# Side-chain changes in a minibinder against UPF0292 protein MA_4098

Target, MA_4098 from Methanosarcina acetivorans: MTDIEIYRKRLERIEELLLELSEYSKKGAVIIVEGKRDILSMKRLGIDGNFELATRHSLFNFSERIAKLGCEVIILTDWDRRGDILATKLSEYFGNFGIKPELQIRNKLRLITQKEIKDVESLYTYVSKLRSKTGVSFDQEDNI

Starting binder, 82 residues: QSEEEEKEEKAIDLLLEGYDLLFEARYNIRRGLLKNAEKALKKAEKVFKELKEKYKGNKEEIEEFEKQLKKVLKEFEEKKKQ

The predicted pose of the binder on its target:
């Protein structure tokens, strides 16, 4: 398999996950990230979502507030040590509120990208790099 | 340093608003709601002008926003011809 074919397959897998994330957002899901630059990264990738920042308050009180919204919940914290701890704690707290958060998008992004990036903030730049190396357009027209 | 951090946070806030306006514009273009699309695009152009004049430290992010703004403006003009 050529380097270009490897990058193209990786890009395709990421694009499928971004589409899945976008579909959750269109249904009113809340996307939990760690910072404004993560939100910027997602918006540059064409994800128009209801973002919430996990680092603002007591994590338990934060989780309680989000649970009361009655929306689907997507955990998209970074996949470094701190982000892994946050994802675990958030999942535990949401479980206490009877909420099953969506974690598989994060887990799959981690598996695909963790050798090169560890955070959501870098995802736009990484996707742009893959698109440049494979000659694929960055257009998100299929999500509207 | 604290002033520089505050300035960067304001630039990020403007970029986030800018992308929201582009999402709104594109949504309206594709549904033929050209008056609403134009309003959103004019606001996005104001956001770009402010970014470029006041926040030169975010050059790469502002250039990418400009590229997306130009793409949506082109879509708007093409839709107007239909």
């Amino acid at each position: 398999m050529t380097d270009i074919e490897i990058y193209r397959k990786r890009l395709e897998r990421i694009e499928e996950l971004l589409l899945e994330l976008s579909e959750y957002s269109k249904k009113g899901a809340v996307i939990i990230v760690e910072g404004k630059r993560d939100i910027l990264s997602m918006k540059r990738l064409g994800i128009d979502g209801n973002f919430e920042l996990a680092t603002r308050h007591s994590l338990f009180n934060f989780s309680e507030r989000i649970a009361k919204l009655g929306c689907e919940v997507i955990i998209l914290t970074d996949w470094d040590r701190r982000g892994d701890i946050l994802a675990t704690k958030l999942s535990e707290y949401f479980g206490n509120f009877g909420i099953k958060p969506e974690l598989q998008i994060r887990n799959k992004l981690r598996l695909i990208t963790q050798k090169e990036i560890k955070d959501v903030e870098s995802l736009y730049t990484y996707v742009s790099k893959l698109r440049s190396k494979t000659g694929v357009s960055f257009d998100q027209e299929d999500n509207i | 340093q604290s002033e520089e951090e505050e300035k960067e946070e304001k630039a990020i806030d403007l970029l986030l608003e800018g992308y929201d306006l582009l999402f709104e514009a594109r949504y309206n273009i594709r549904r033929g709601l050209l008056k609403n699309a134009e309003k959103a695009l004019k606001k996005a152009e104001k956001v770009f002008k402010e970014l470029k004049e006041k926040y030169k430290g975010n050059k790469e992010e502002i250039e990418e926003f400009e590229k997306q703004l130009k793409k949506v403006l082109k879509e708007f003009e093409e839709k107007k011809k239909q």

The site centered on a target helix where Ile39 and Leu40 lay among the basic residues Lys36, Arg37, Lys43 and Arg44. Binder helix 1 covered this patch with Ile12, Leu15, Leu16 and Tyr19, while its Phe23 reached the adjoining loop. Binder carboxylates formed salt bridges around the edge: Glu9 and Asp13 to target Lys36, Glu8 and Glu61 to target Arg37, and Asp20 to target Lys43.

All structures and effects on binding described here were computed, not measured.

## D20E

With D20E, predicted recognition of the target deteriorated. Asp20, on binder helix 1, had formed a salt bridge with target Lys43 while lying near target Asp48. The mutant could not be placed reliably. Glutamate keeps the charge but adds a methylene, which may have misaligned the bridge or increased repulsion. The starting binder remained the working design.

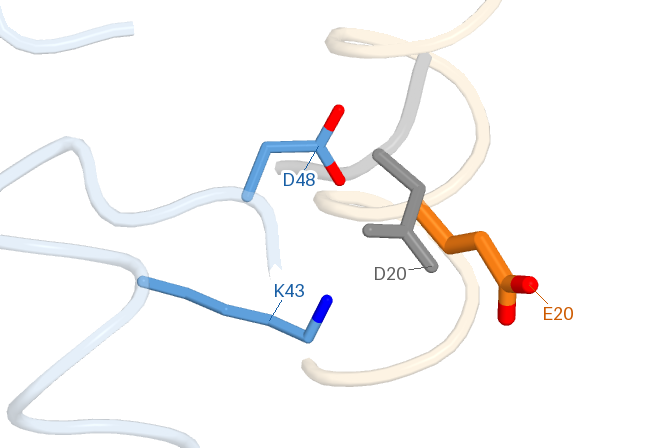
D20E is shown with target Lys43 and Asp48, with the old side chain gray, the new one orange and target residues blue. The close-ups each come from a single predicted structure, whose polar contacts are dashed; the text goes by what most predictions agree on, which may be fewer bonds.

## E9Y/D13R

The E9Y/D13R mutant was predicted to bind worse and was dropped. Both changes removed helix 1 carboxylates that had paired with target Lys36, and the resulting binding geometry was uncertain. An arginine facing that lysine would plausibly be repelled, although the two changes were not separated here.

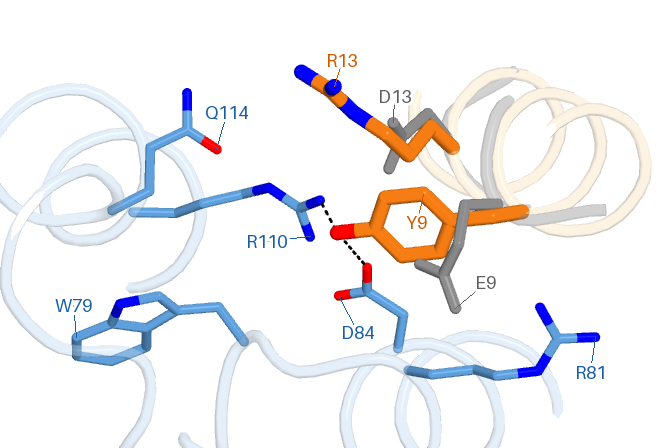
E9Y/D13R is shown with the old binder laid onto the new pose, near target Trp79, Arg81, Asp84, Arg110 and Gln114.

## I12S/F23N

For I12S/F23N, computed binding weakened relative to the working design. Binder Ile12 had rested against target Lys36 and Arg37, and binder Phe23 against target Lys43 and the Gly46–Asp48 loop. No dependable pose emerged. The smaller polar side chains probably gave up nonpolar packing along helix 1, and neither was kept.

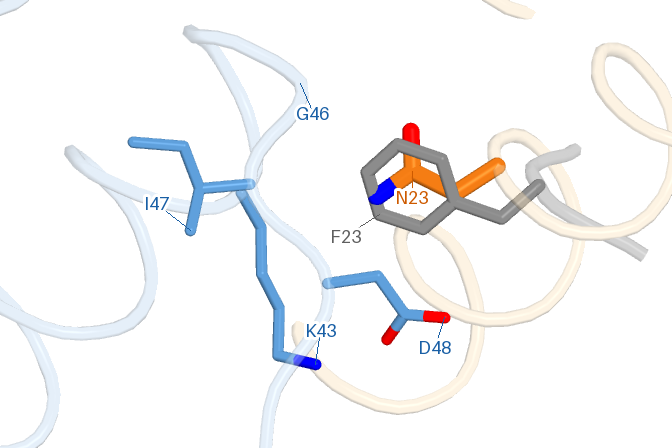
F23N is shown with target Lys43, Gly46, Ile47 and Asp48.

## L16I/R26K

L16I/R26K had essentially no effect on predicted affinity. Like leucine, binder Ile16 contacted target Ile39, Leu40 and Lys43. Binder Lys26 preserved the packing against target Ile144, adding a hydrogen bond to its backbone and a salt bridge to target Asp142. Losses elsewhere, including the bridge from binder Glu9 to target Lys36, may have offset these gains. The working design stood.

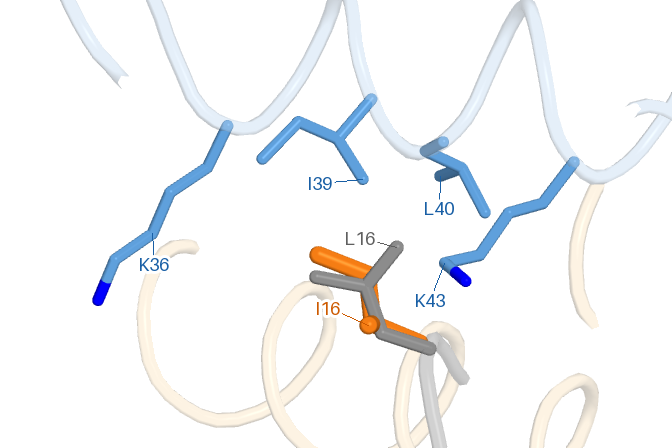
L16I is shown with target Lys36, Ile39, Leu40 and Lys43.

## K74R

The modelled effect of K74R was neutral for binding. Neither side chain at this helix 3 position made a lasting target contact, and the charge was conserved. Contacts from binder Glu9 and Arg26 disappeared without evident cost. The change was not retained.

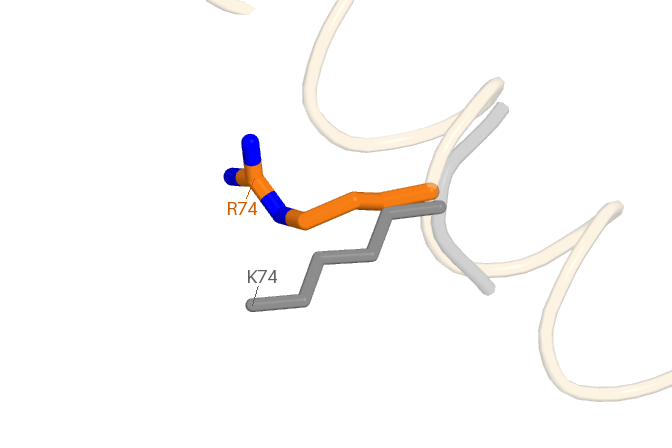
K74R is shown with no target residue close enough to draw.

## L15Y/R30I

With L15Y/R30I, recognition was expected to deteriorate. On binder helix 1, Leu15 had packed against target Leu40, while Arg30 had only grazed target Ile144. The mutant had no trustworthy placement, so its contacts could not show which change was responsible. Both were discarded.

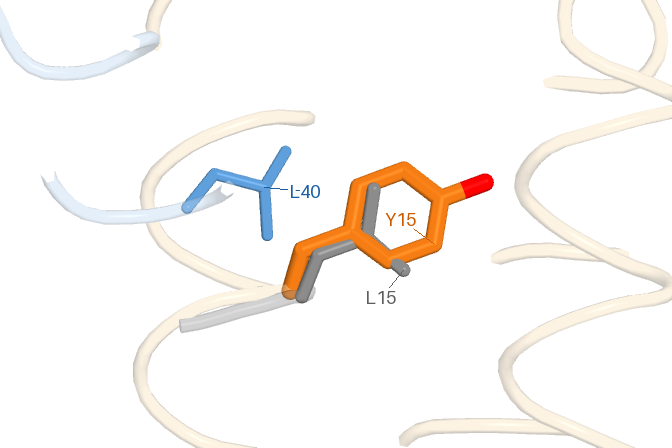
L15Y is shown with target Leu40.

## K71Y

The K71Y mutant was predicted to bind about equally well. Lys71, on binder helix 3, had made marginal contact with target Asp139, whereas tyrosine packed against and hydrogen-bonded to target Asn143. Meanwhile, binder Glu64 lost its packing against target Tyr124 and lay near target Asp142, a like charge, perhaps cancelling the benefit. Lysine stayed.

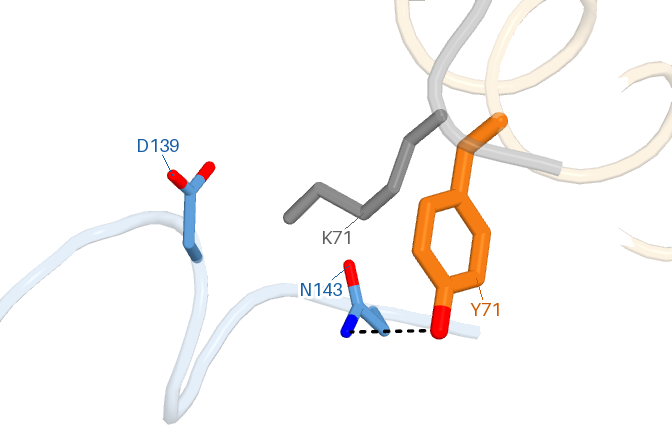
K71Y is shown with target Asp139 and Asn143.

## L16E/F23R/R31W/K71Y

For L16E/F23R/R31W/K71Y, modelled binding weakened, and the set was rejected. Binder Arg31 had lacked a steady target contact, and K71Y alone had been neutral. The likelier cause was the charge introduced at binder positions 16 and 23, particularly a carboxylate facing target Ile39 and Leu40. The new pose was too uncertain to confirm this.

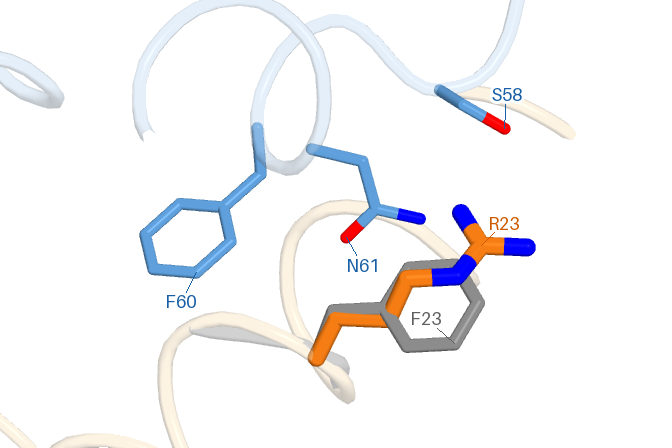
F23R is shown with the old binder laid onto the new pose, near target Ser58, Phe60 and Asn61.

## L16I/R31M/E61D

L16I/R31M/E61D made little difference to computed binding, although an unreliable pose left that result in doubt. Isoleucine kept binder position 16 hydrophobic, binder Arg31 had no regular partner to lose, and aspartate kept the charge that binder Glu61 had offered target Arg37. Whether the shorter side chain still reached was unclear. None was carried forward.

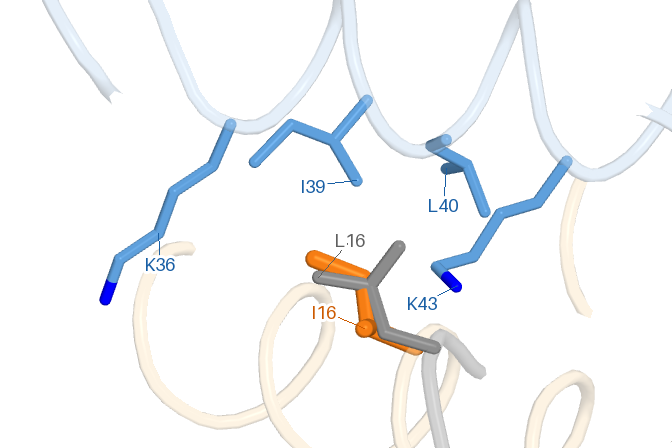
L16I is shown beside target Lys36, Ile39, Leu40 and Lys43.

## I12V/Q68R

The predicted effect of I12V/Q68R was favorable for binding, and this mutant became the working design. Binder Val12 still packed against target Lys36 but no longer against Arg37. On binder helix 3, Gln68 had only brushed target Phe138, whereas arginine hydrogen-bonded to the backbone of target Arg44 and lay against target Ile144. Its longer reach was a plausible explanation, though valine may also have contributed.

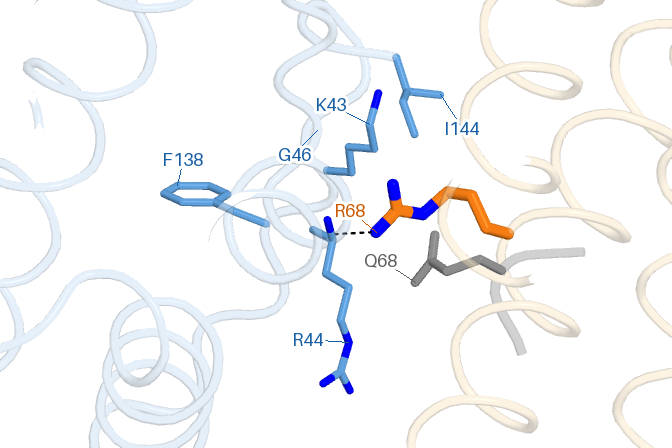
Q68R is shown with target Lys43, Arg44, Gly46, Phe138 and Ile144.

## F48L/E64D/F76Y

With F48L/E64D/F76Y, predicted recognition improved, and all three changes were kept. Asp64, on binder helix 3, retained glutamate's hydrogen bond to target Tyr124 but traded packing against that residue for a salt bridge with target Arg44. The shorter acid may have suited this spacing. Binder positions 48 and 76 had no steady target contact before or after, so any contribution from them was presumably indirect.

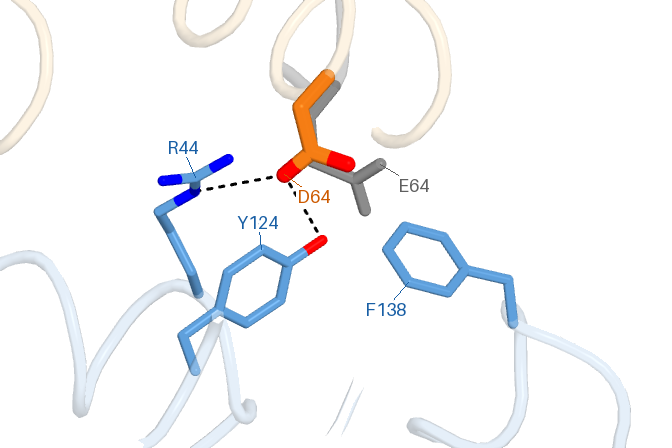
E64D is shown with target Arg44, Tyr124 and Phe138.

## K67F

The K67F mutant was expected to bind about as well as the working design, and was not adopted. Lys67, on binder helix 3, had no consistent partner, and phenylalanine merely skimmed target Gln140, probably burying little surface. New contacts from binder Tyr19 to target Ile144 and from binder Arg26 to target Glu141 brought no clear advantage.

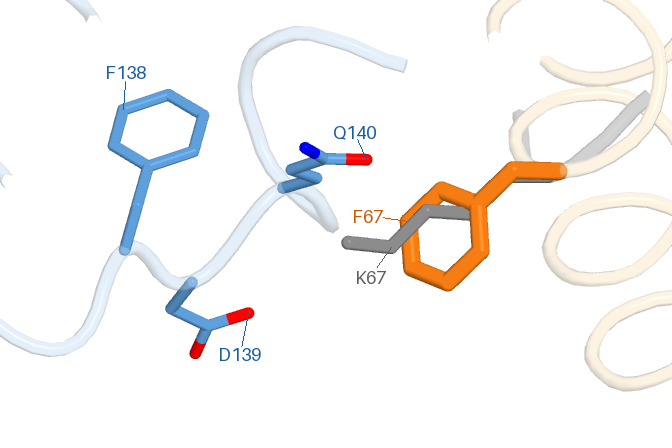
K67F is shown with target Phe138, Asp139 and Gln140.

## L16A/N36D/D64I/K67F

For L16A/N36D/D64I/K67F, computed binding weakened sharply, and the mutant was set aside. Binder Ala16 still touched target Lys43 but lost Ile39 and Leu40. Binder Ile64 packed against target Arg44 but could form neither the salt bridge to it nor the hydrogen bond to target Tyr124. Binder positions 36 and 67 made no stable contacts, so the losses at 16 and 64 were the likeliest causes, in unknown proportion.

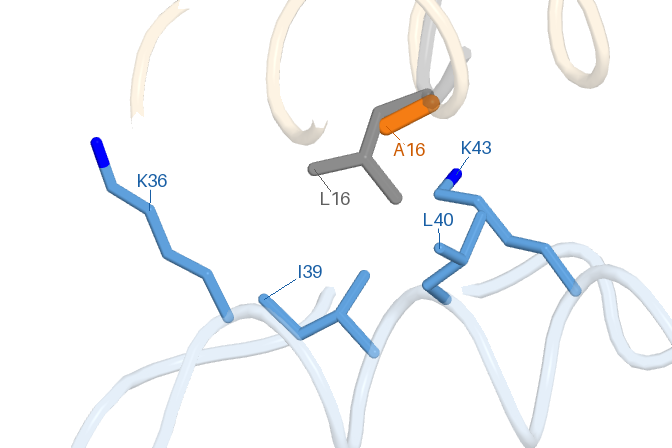
L16A is shown with target Lys36, Ile39, Leu40 and Lys43.

## L16V/Y19E/K67W/R68E

L16V/Y19E/K67W/R68E was strongly unfavorable for predicted binding and was not kept. The changes shortened binder Leu16, removed the binder Tyr19 ring from target Leu40, Lys43 and Arg44, and replaced binder Arg68 with a side chain unable to donate its hydrogen bond. Tryptophan took a position with no steady contact. No convincing complex resulted, so lost central packing remained only a likely explanation.

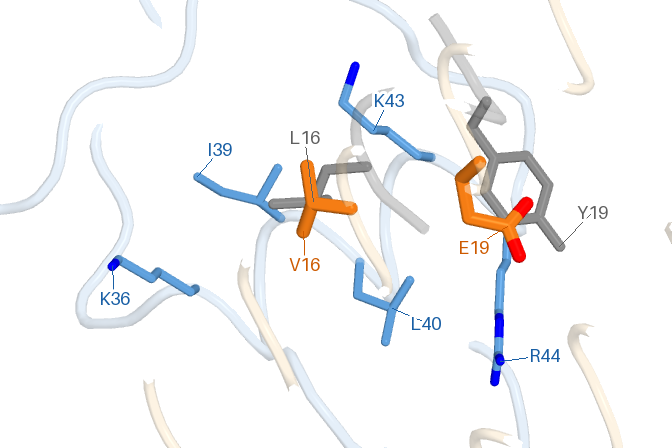
L16V/Y19E is shown with target Lys36, Ile39, Leu40, Lys43 and Arg44.

## E17K/Y27D/K46A/E75M

The computed effect of E17K/Y27D/K46A/E75M was favorable for binding, and all four changes entered the working design. Glu75, on binder helix 3, had sat near target Asp142, so neutral methionine may have relieved repulsion. None of the new side chains contacted the target steadily in this mutant, and no single change could be credited.

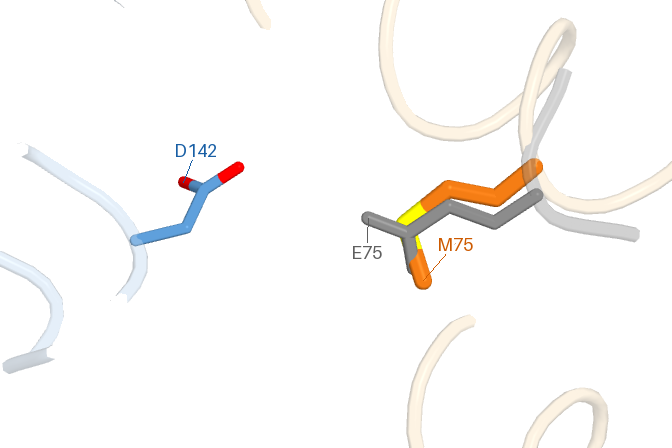
E75M is shown with target Asp142.

## K7I/N36D/R68Q

With K7I/N36D/R68Q, modelled recognition deteriorated, leaving the working design in place. Binder Gln68 lay against target Ile144 but lacked arginine's hydrogen bond to the target Arg44 backbone. Binder Val12 also lost contact with target Lys36. Binder positions 7 and 36 had no lasting contacts, so the result supported a preference for arginine at 68 without isolating it.

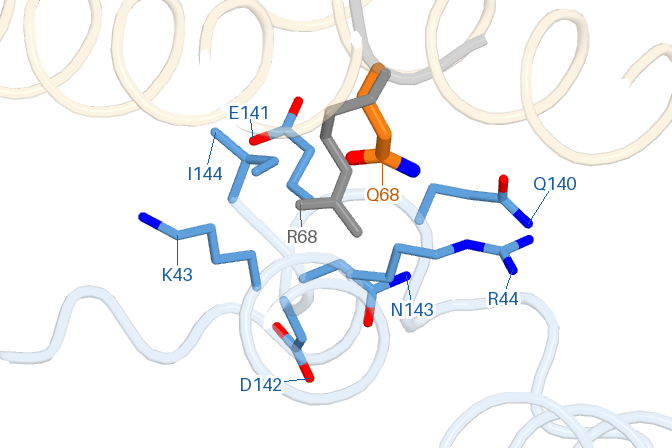
R68Q is shown with target Lys43, Arg44 and Gln140 through Ile144.

## N28L

The N28L mutant was predicted to bind far better and became the working design. Neither asparagine nor leucine at this helix 1 position engaged the target steadily, so direct contacts did not explain the gain. Nearby, binder Phe23 gained packing against target Ile144 and binder Arg26 a hydrogen bond to target Asn143, although binder Asp27 now lay near target Asp48. Leucine favors helices more than asparagine does and may have steadied this segment.

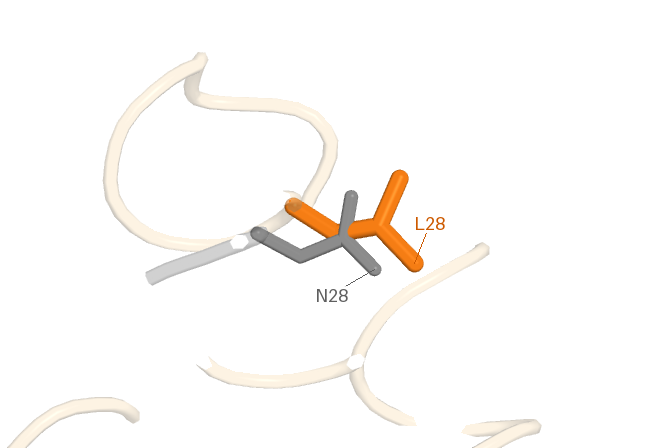
N28L is shown with no target residue near enough to draw.

## E9Y/L15Y

For E9Y/L15Y, predicted binding was about unchanged, and neither change was adopted. Binder Tyr9 turned a glancing contact with target Lys36 into packing and a hydrogen bond, while binder Tyr15 covered target Leu40 as leucine had. Losses elsewhere, including the hydrogen bond from binder Asp64 to target Tyr124, may have balanced the gains.

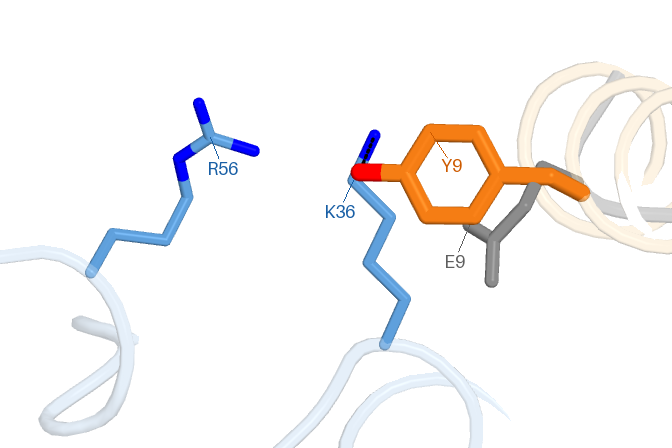
E9Y is shown with target Lys36 and Arg56.

## The final design

The best design was the N28L mutant, which also carried I12V/Q68R, F48L/E64D/F76Y and E17K/Y27D/K46A/E75M. It was predicted to bind far better than the starting binder, with a confidently modelled interface.

Final sequence: QSEEEEKEEKAVDLLLKGYDLLFEARDLIRRGLLKNAEKALKKAEAVLKELKEKYKGNKEEIEDFEKRLKKVLKMYEEKKKQ

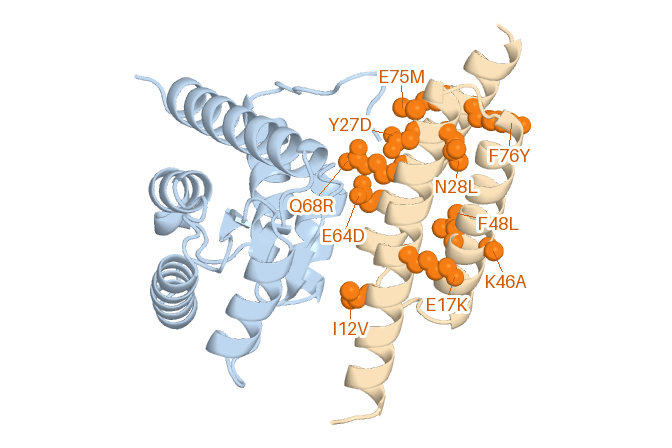
The final complex is shown with the target pale blue, the binder pale orange and side chains that differ from the start as orange spheres.

## What the target wanted from a binder

The predictions favored a nonpolar stripe on binder helix 1: valine or isoleucine at 12, leucine or tyrosine at 15, leucine or isoleucine at 16, and the aromatic Tyr19 and Phe23. This stripe covered target Ile39, Leu40, the surrounding basic side chains and the adjoining loop.

Around it, they favored acids at binder positions 8, 13, 20, 60, 61 and 64, facing the target's lysines and arginines. Aspartate was preferred to glutamate at 20, and possibly at 64. Binder Arg26, Arg30, Arg68 and Lys71 supplied long hydrogen-bond donors to the target's acidic tail, with binder Val72 and Met75 packing alongside. Leucine was strongly favored at binder position 28 despite having no steady target contact.

The changes to avoid, judged mostly from combined mutants, were small or charged replacements at binder positions 16, 19 and 23, positive charge opposite target Lys36, and loss of the polar groups at binder positions 64 and 68. Extra aromatic rings at binder positions 67 and 71 offered no predicted gain.